Designing a helical minibinder against a Hydrogenedentes flavoprotein

A protein surface that mixes exposed hydrocarbon with charged side chains and open backbone poses a chemical problem: a binder must cover the nonpolar parts without stranding polar groups away from water. The site studied here, on a flavoprotein domain-containing protein from unclassified Candidatus Hydrogenedentes, spread such groups across helices, a strand and loops. All structures and binding outcomes below came from computation, not from experiment.

Target sequence: MRLVLGITGATGIASAISLMKRSPWPIWLIISRHGKIVLEKEECKYEELIKNAEKVFEDDDMAAPIASGSTPTLGMIILPCTTNTLAKVSNGIADSLITRAAHCHLKEKRKLVLCVRESPWSHIDFLNAAKVSSAGAVVMPLSIPYYFFRGRAPDTVTMSETFEVFADRVLQQFGDDNGRYWSDSK

Starting sequence of the 69-residue binder: SRLLEEFRRFYEEYRDDEEMGEALVQFLQYYLPDFSNEQIIEIVAELMQADGDADAFVARFEEALRESQ

Backbone model:
């Protein structure tokens, strides 16, 4: 069973790359036009990203199997998720493959995780997040792991480690027992 | 209670941080591990509308917790 990964045009694509490298499940990947632009700005290579994907779909490919609720998946992740994508999914707008696949996951009651990146969030963003969470989605803001590294000196935490922690926490939503617990819970 | 004392400390640390909302999600995940994502997001949505000093923020938190149950 595979995960669907949607990449949209917000900062933090390195967490998506880390998630793909760490996923115990095959990844079906969709990258939006703006996601490709951000990927280039963050100096990530598209070829490096897609080599870890089982399948890659274009965001305008509405004939893809994941545009249908009958295509089985373990679930879907949008990482990073723009506030625009959050708004579309929260309000039933399915005008791209990413938003259509997300809509299918909600209506079929499959796990959908939205890793929203924005700073600061507007009140509208929080209302949209509350709405889509009440529809069954898991909203996980893409941010520094403020509480996972509690008690560590800040200069001992690498950017790579922060991306890995976030990715592992997302994978836990699908049942990956990867041992990423809060620092004082062991 | 310890939760309210920790929440007041959180508020004083993050009150001027533009990522306060994201940090608040993590605070609630850490201290309220049995709460669903929906409960946590709804509490954060309510609290990020709050105005006032630390006492007002703590009072709003207590009310949000009660309403979430």
């Amino acid at each position: 069973m595979r995960l669907v990964l949607g990449i949209t045009g917000a900062t933090g694509i390195a967490s998506a790359i880390s998630l793909m490298k760490r996923s115990p499940w095959p990844i079906w990947l969709i990258i939006s036009r703006h996601g490709k632009i951000v990927l280039e700005k963050e100096e990530c290579k598209y070829e490096e990203l897609i080599k870890n994907a089982e399948k890659v779909f274009e965001d305008d490919d509405m004939a893809a199997p994941i545009a249908s609720g009958s295509t089985p998946t373990l679930g879907m992740i949008i990482l990073p998720c723009t506030t625009n994508t959050l708004a579309k999914v929260s309000n039933g707008i399915a005008d791209s493959l990413i938003t259509r696949a997300a809509h299918c996951h909600l209506k079929e009651k499959r796990k959908l995780v939205l890793c929203v990146r924005e700073s600061p969030w507007s009140h509208i963003d929080f209302l949209n997040a509350a709405k889509v969470s009440s529809a069954g989605a898991v909203v996980m803001p893409l941010s520094i792991p403020y509480y996972f590294f509690r008690g560590r000196a800040p200069d001992t935490v690498t950017m790579s480690e922060t991306f890995e922690v976030f990715a592992d926490r997302v994978l836990q939503q699908f049942g990956d027992d990867n041992g990423r617990y809060w620092s004082d819970s062991k | 209670s310890r939760l309210l004392e920790e929440f007041r400390r959180f508020y004083e640390e993050y009150r001027d941080d533009e990522e306060m909302g994201e940090a608040l999600v993590q605070f609630l995940q850490y201290y309220l591990p049995d709460f669903s994502n929906e409960q946590i997001i709804e509490i954060v949505a309510e609290l990020m509308q709050a105005d006032g000093d630390a006492d007002a923020f703590v009072a709003r938190f207590e009310e949000a917790l009660r309403e979430s149950q």

Each variant was made from the incumbent, the best design up to that point, and its mutations were kept only if it became the new incumbent. Target residues are identified as such, and all others belong to the binder.

Glu22Lys/Ile41Trp was predicted to bind far more weakly than the starting design. Glu22, in helix 2, had rested against target Trp121 and Pro141, and Ile41, in helix 3, against target Ala129, Ala130 and Val139. The variant could not be placed reliably, but the indole may have been too bulky, or the lysine repelled by nearby target Arg117.

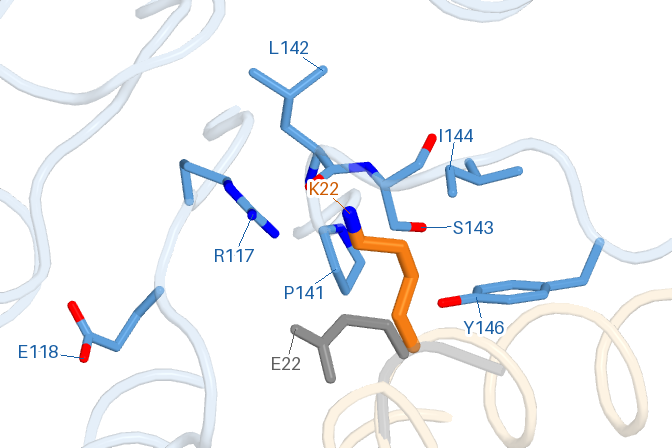
Glu22Lys overlaid on the earlier pose, with the old side chain gray, the new one orange and target residues, including Arg117 and Pro141, blue. Each close-up shows one of several predicted models, with close polar atoms joined by dashes; the text goes by what most predictions agree on, which may be fewer bonds.

Ala23Phe/Tyr30Ile was predicted to bind more tightly and became the incumbent. In helix 2, Ala23 had made no lasting contact, whereas Phe23 reached target Ser143 and Tyr146. Ile30 retained the tyrosine's packing against target Tyr147 and Trp182 but not Asp184, and Asn37 stopped packing against target Val139. The added phenyl ring plausibly buried more surface, although neither mutation was tested alone.

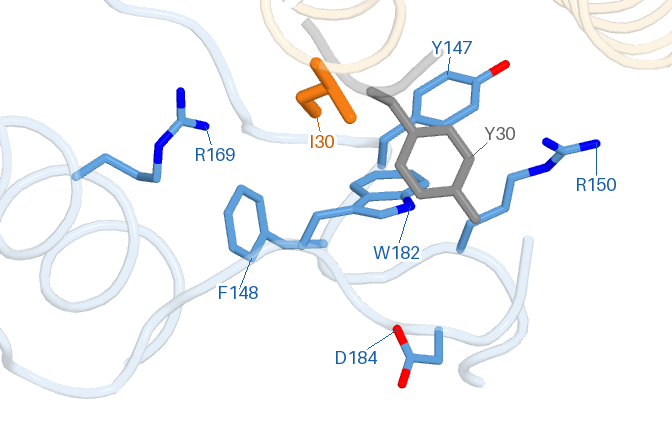
Tyr30Ile beside target Tyr147, Trp182 and Asp184.

With Glu22Gln/Met48Glu, the design was expected to bind much more weakly. Glu22 had hydrogen-bonded to the backbone of target Trp121, while Met48 in helix 3 lay against target Phe126. No dependable complex emerged, possibly because a carboxylate is costly to dehydrate against an aromatic ring.

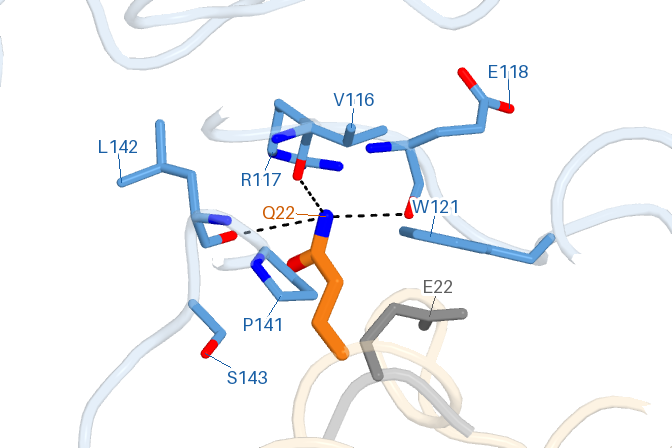
Glu22Gln among target Glu118, Trp121 and Pro141.

Tyr14Phe/Glu19Phe/Ile41Gln was predicted to bind far more weakly, and its position on the target was uncertain. Tyr14 in helix 1 had touched target Tyr146, and the loop residue Glu19 had formed a salt bridge with target Arg117 and a hydrogen bond with target Ser143. Phe19 could supply neither bond, and Gln41 brought an amide to a nonpolar patch, so several causes were plausible.

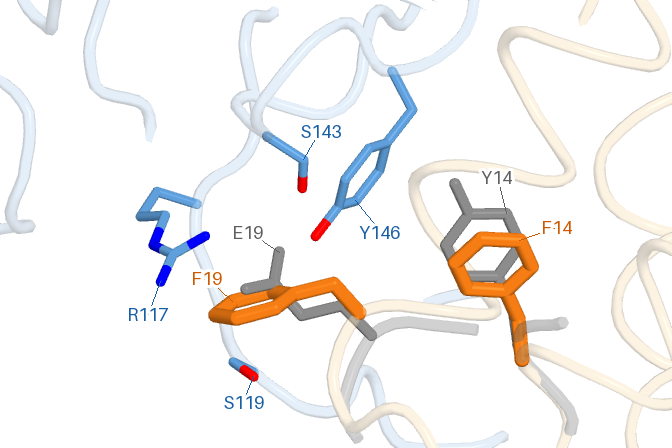
Glu19Phe and Tyr14Phe overlaid on the earlier pose, near target Arg117, Ser143 and Tyr146.

Tyr14Phe/Ala45Glu gave a design expected to bind much more weakly, with no well-defined binding mode. Ala45 in helix 3 had sat against target Phe126, probably a poor neighbour for a charge. Removal of the Tyr14 hydroxyl near target Tyr146 may also have mattered.

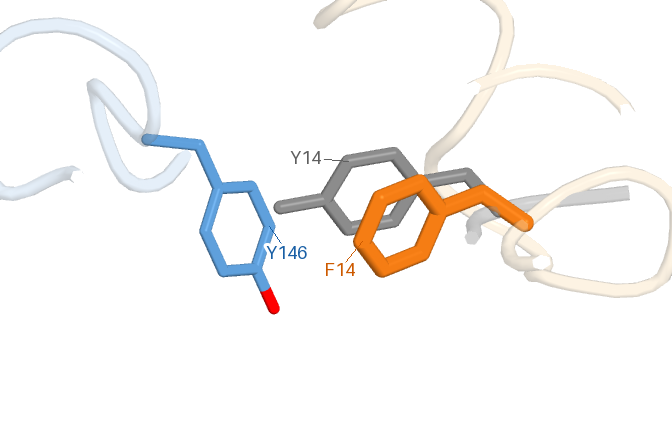
Tyr14Phe overlaid on the earlier pose, beside target Tyr146.

For Glu22Asp/Ala45Asn, predicted binding was far weaker. There was no reliable structure to inspect, but the shorter aspartate might have failed to reach the backbone of target Trp121, and asparagine would have presented a polar group to target Phe126.

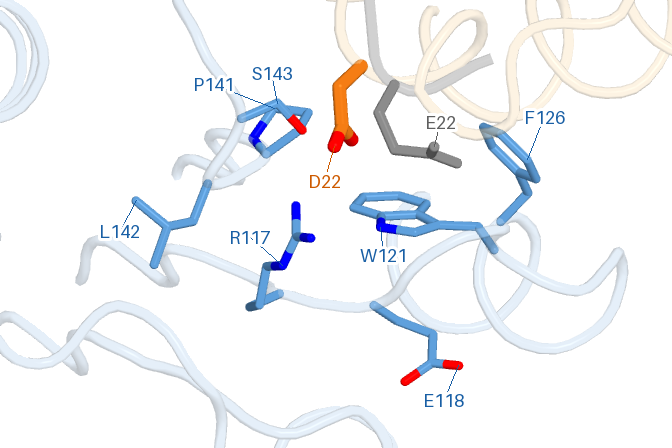
Glu22Asp overlaid on the earlier pose, near target Trp121 and Pro141.

Tyr31Ile/Glu38Gln/Ile41Met was predicted to bind more weakly. Position 31 only grazed target Tyr147 before and after, and Gln38 lay against target Ser133 and Ser134 as the glutamate had. Met41 kept most of the isoleucine's partners but lost target Phe126. Elsewhere, Gln26 gained a hydrogen bond to the backbone of target Tyr146, while Glu6 lost its salt bridge to target Arg150. The losses may have outweighed the gain.

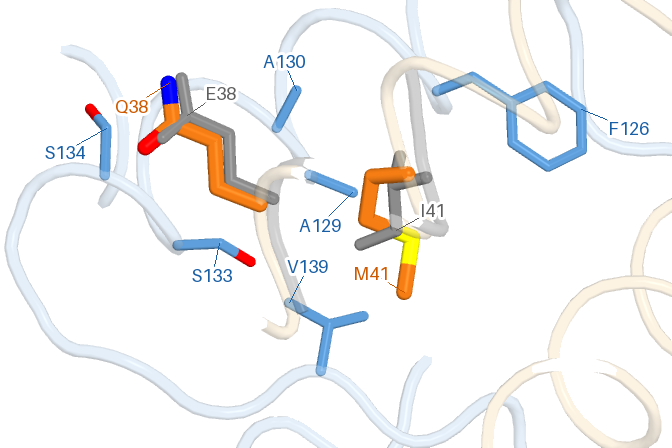
Ile41Met and Glu38Gln with target Phe126, Ala130, Ser133 and Val139.

The Tyr31Glu/Gln49Leu variant was modelled as binding more weakly. Glu31 made a hydrogen bond to target Tyr147, which the tyrosine had only brushed, and Leu49 preserved the contact with target His123. Phe23 lost its contact with target Tyr146, but otherwise the interface offered little explanation.

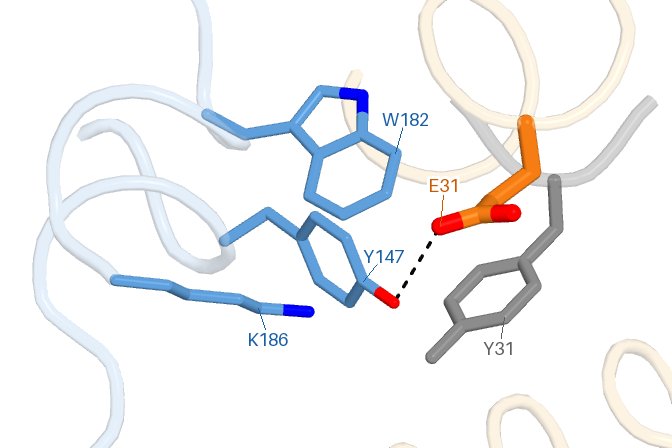
Tyr31Glu near target Tyr147, Trp182 and Lys186.

Glu22Gln/Gln26Leu/Ile30Tyr was predicted to bind more tightly, and all three mutations were carried forward. Gln22 stayed against target Trp121 and Pro141, but its backbone hydrogen-bond partner changed from target Trp121 to Glu118. Leu26 exchanged a hydrogen bond to the backbone of target Ser143 for packing against target Pro141 and Phe148. The restored Tyr30 met target Phe148 in place of Tyr147, and Tyr14 and Phe23 gained contacts nearby. Better coverage of this nonpolar stretch was a likely benefit. The tolerance of Gln22 here also suggested that Met48Glu had been the liability in their earlier pairing.

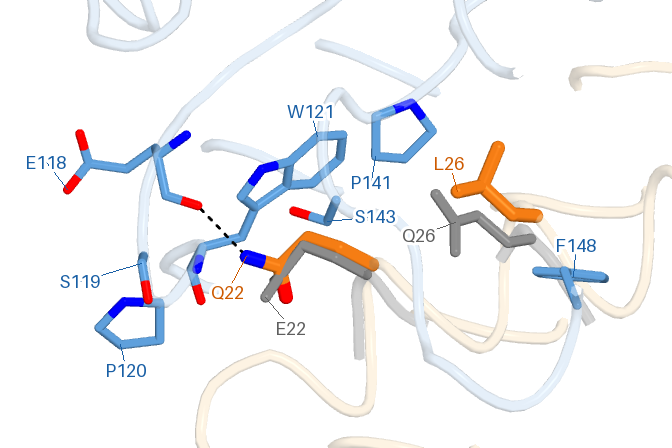
Glu22Gln and Gln26Leu with target Glu118, Trp121, Pro141 and Phe148.

Against the new incumbent, Tyr31Lys/Met48Glu was expected to bind far more weakly and had no trustworthy placement. Tyr31 had scarcely reached target Tyr147, whereas Met48 had leaned on target Phe126. Suspicion again fell on a charge beside that ring, though the lysine could not be excluded.

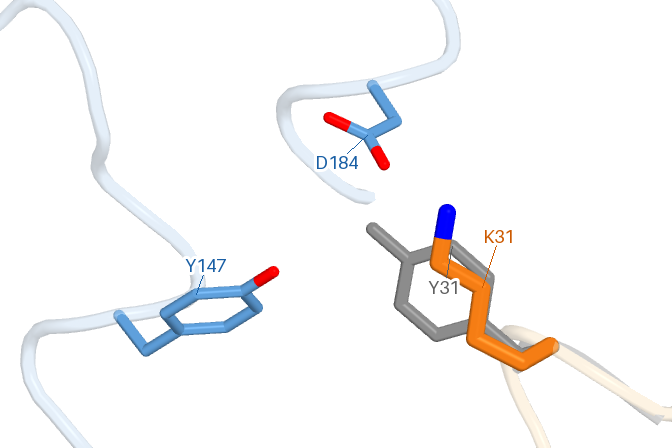
Tyr31Lys overlaid on the earlier pose, near target Tyr147 and Asp184.

Tyr30His/Asn37Thr greatly weakened predicted binding and left the complex poorly defined. Tyr30 had contacted target Phe148 and Trp182, and Asn37 in helix 3 had hydrogen-bonded to the strand backbone at target Val139. Threonine may have been too short to keep that bond, and histidine offered a smaller, more polar ring.

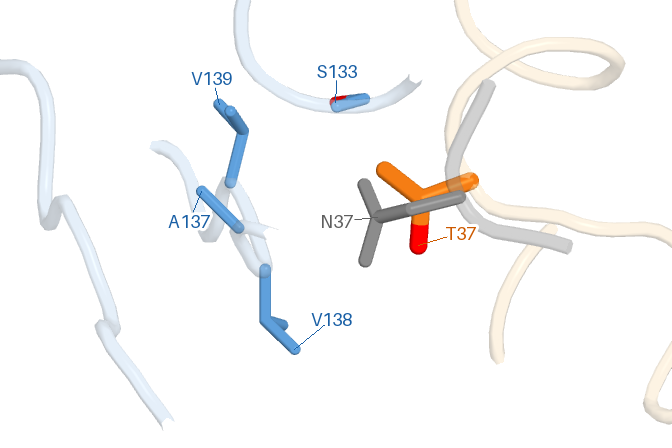
Asn37Thr beside target Ser133, Val138 and Val139.

Tyr14Trp/Leu26Ile/Phe27Leu was predicted to bind much more weakly. Tyr14 had hydrogen-bonded to the backbone of target Tyr146 and Tyr147, Leu26 had covered target Pro141 and Phe148, and Phe27 had lain against target Tyr147. Reshaping all three side chains probably spoiled the fit to this segment, although no credible pose was available to show how.

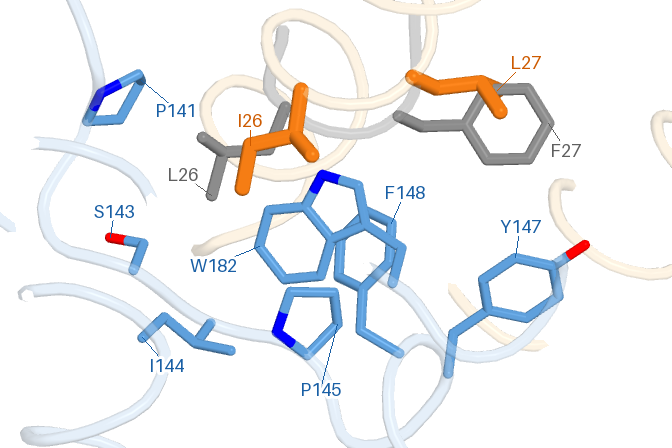
Leu26Ile and Phe27Leu overlaid on the earlier pose, with target Pro141, Tyr147 and Phe148.

With Leu26Tyr/Ala45Ile, the design was predicted to bind more tightly and replaced the incumbent. Tyr26 kept the leucine's partners, added target Pro145 and hydrogen-bonded to the backbone of target Pro141. Ile45 reached target Leu127 as well as Phe126. Gln22 gained contact with target Ser143, while Met48 left target Phe126 and Gln29 lost a hydrogen bond to the backbone of target Val139. Either larger side chain, or both, may have filled space left open before.

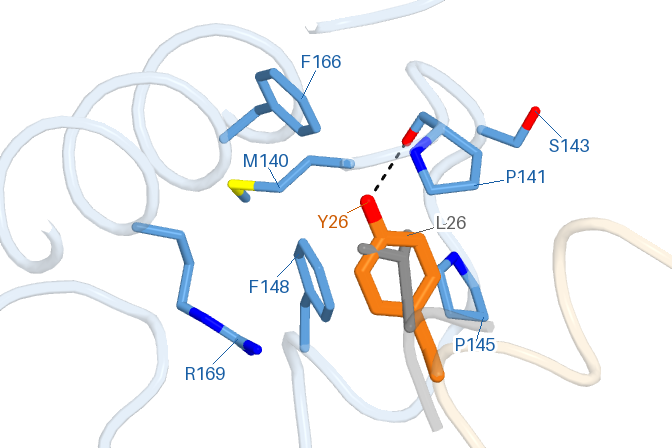
Leu26Tyr among target Pro141, Pro145 and Phe148.

Tyr26Leu/Glu38Leu was predicted to bind about as tightly as the incumbent, which was retained. Leu26 gave up the tyrosine's hydrogen bond and its contact with target Pro145, while Leu38 added target Ala130 to the two serines. Ile45 lost target Leu127, but Tyr14 and Gln29 regained hydrogen bonds to the target backbone. These changes may have roughly cancelled.

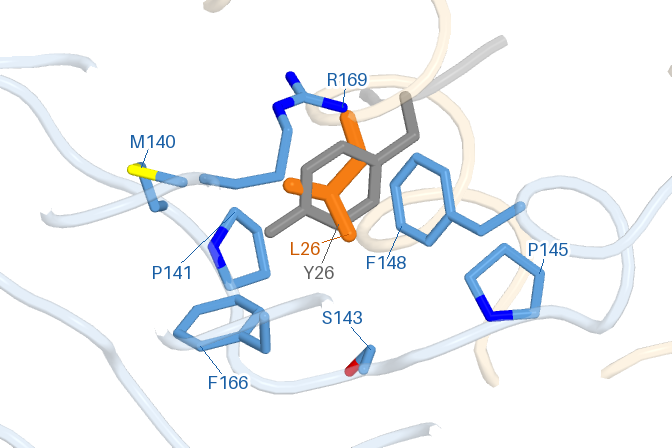
Tyr26Leu among target Pro141, Pro145 and Phe148.

Tyr14Phe/Glu18Asn was expected to bind far more weakly, with no reliable arrangement on the target. Tyr14 had rested on target Tyr146, and the loop residue Glu18 had hydrogen-bonded to target Ser119 and touched target Pro120. The shorter asparagine may have lost that hold. Every variant containing Tyr14Phe also fared badly, which implicated the hydroxyl without isolating it.

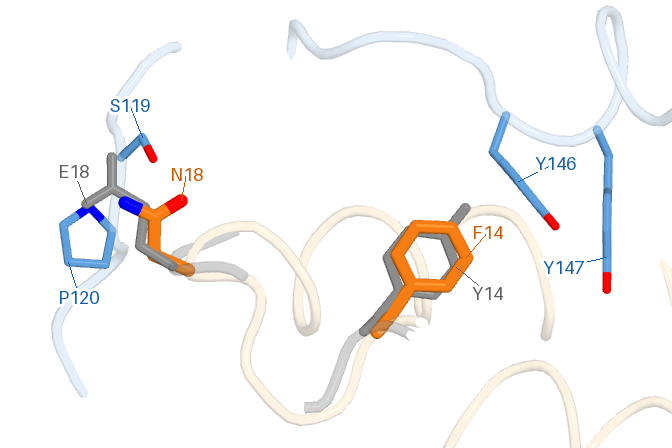
Glu18Asn and Tyr14Phe with target Ser119, Pro120, Tyr146 and Tyr147.

The best design overall was the Leu26Tyr/Ala45Ile variant. It differed from the start by Glu22Gln/Ala23Phe/Gln26Tyr/Ala45Ile and was predicted to bind far more tightly, with a confidently modelled interface.

Final sequence: SRLLEEFRRFYEEYRDDEEMGQFLVYFLQYYLPDFSNEQIIEIVIELMQADGDADAFVARFEEALRESQ

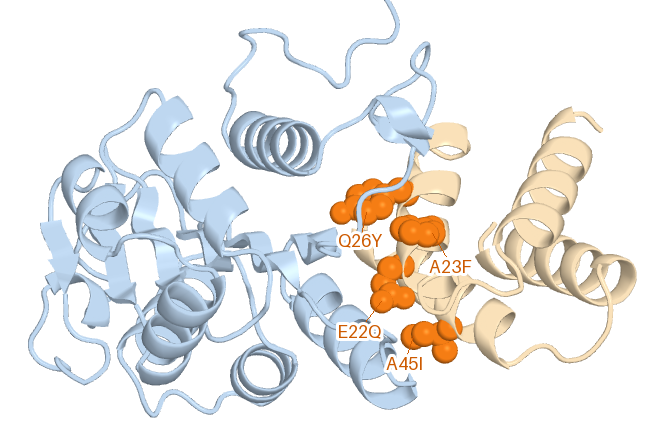
The whole final complex, with the target pale blue, the binder pale orange and side chains that differ from the start as orange spheres.

The predictions favored broad aromatic coverage of the target segment from Pro141 to Phe148, supplied by Phe10, Tyr14, Phe23, Tyr26 and Phe27, although leucine also served at position 26. On helix 3, they favored aliphatic side chains, with Ile41, Val44 and Ile45 covering the target helix around Phe126. Polar side chains of suitable reach completed the interface: Glu18 and Glu19 engaged target Ser119 and Arg117, while Gln22 and Asn37 bonded to the target backbone. Because mutations always came in groups, rules for single positions remained inferences. Within that limit, the predictions argued against replacing Tyr14 or Ile41, shortening the hydrogen-bonding side chains at positions 18, 22 and 37, or facing target Phe126 with charged or strongly polar groups at positions 45 and 48.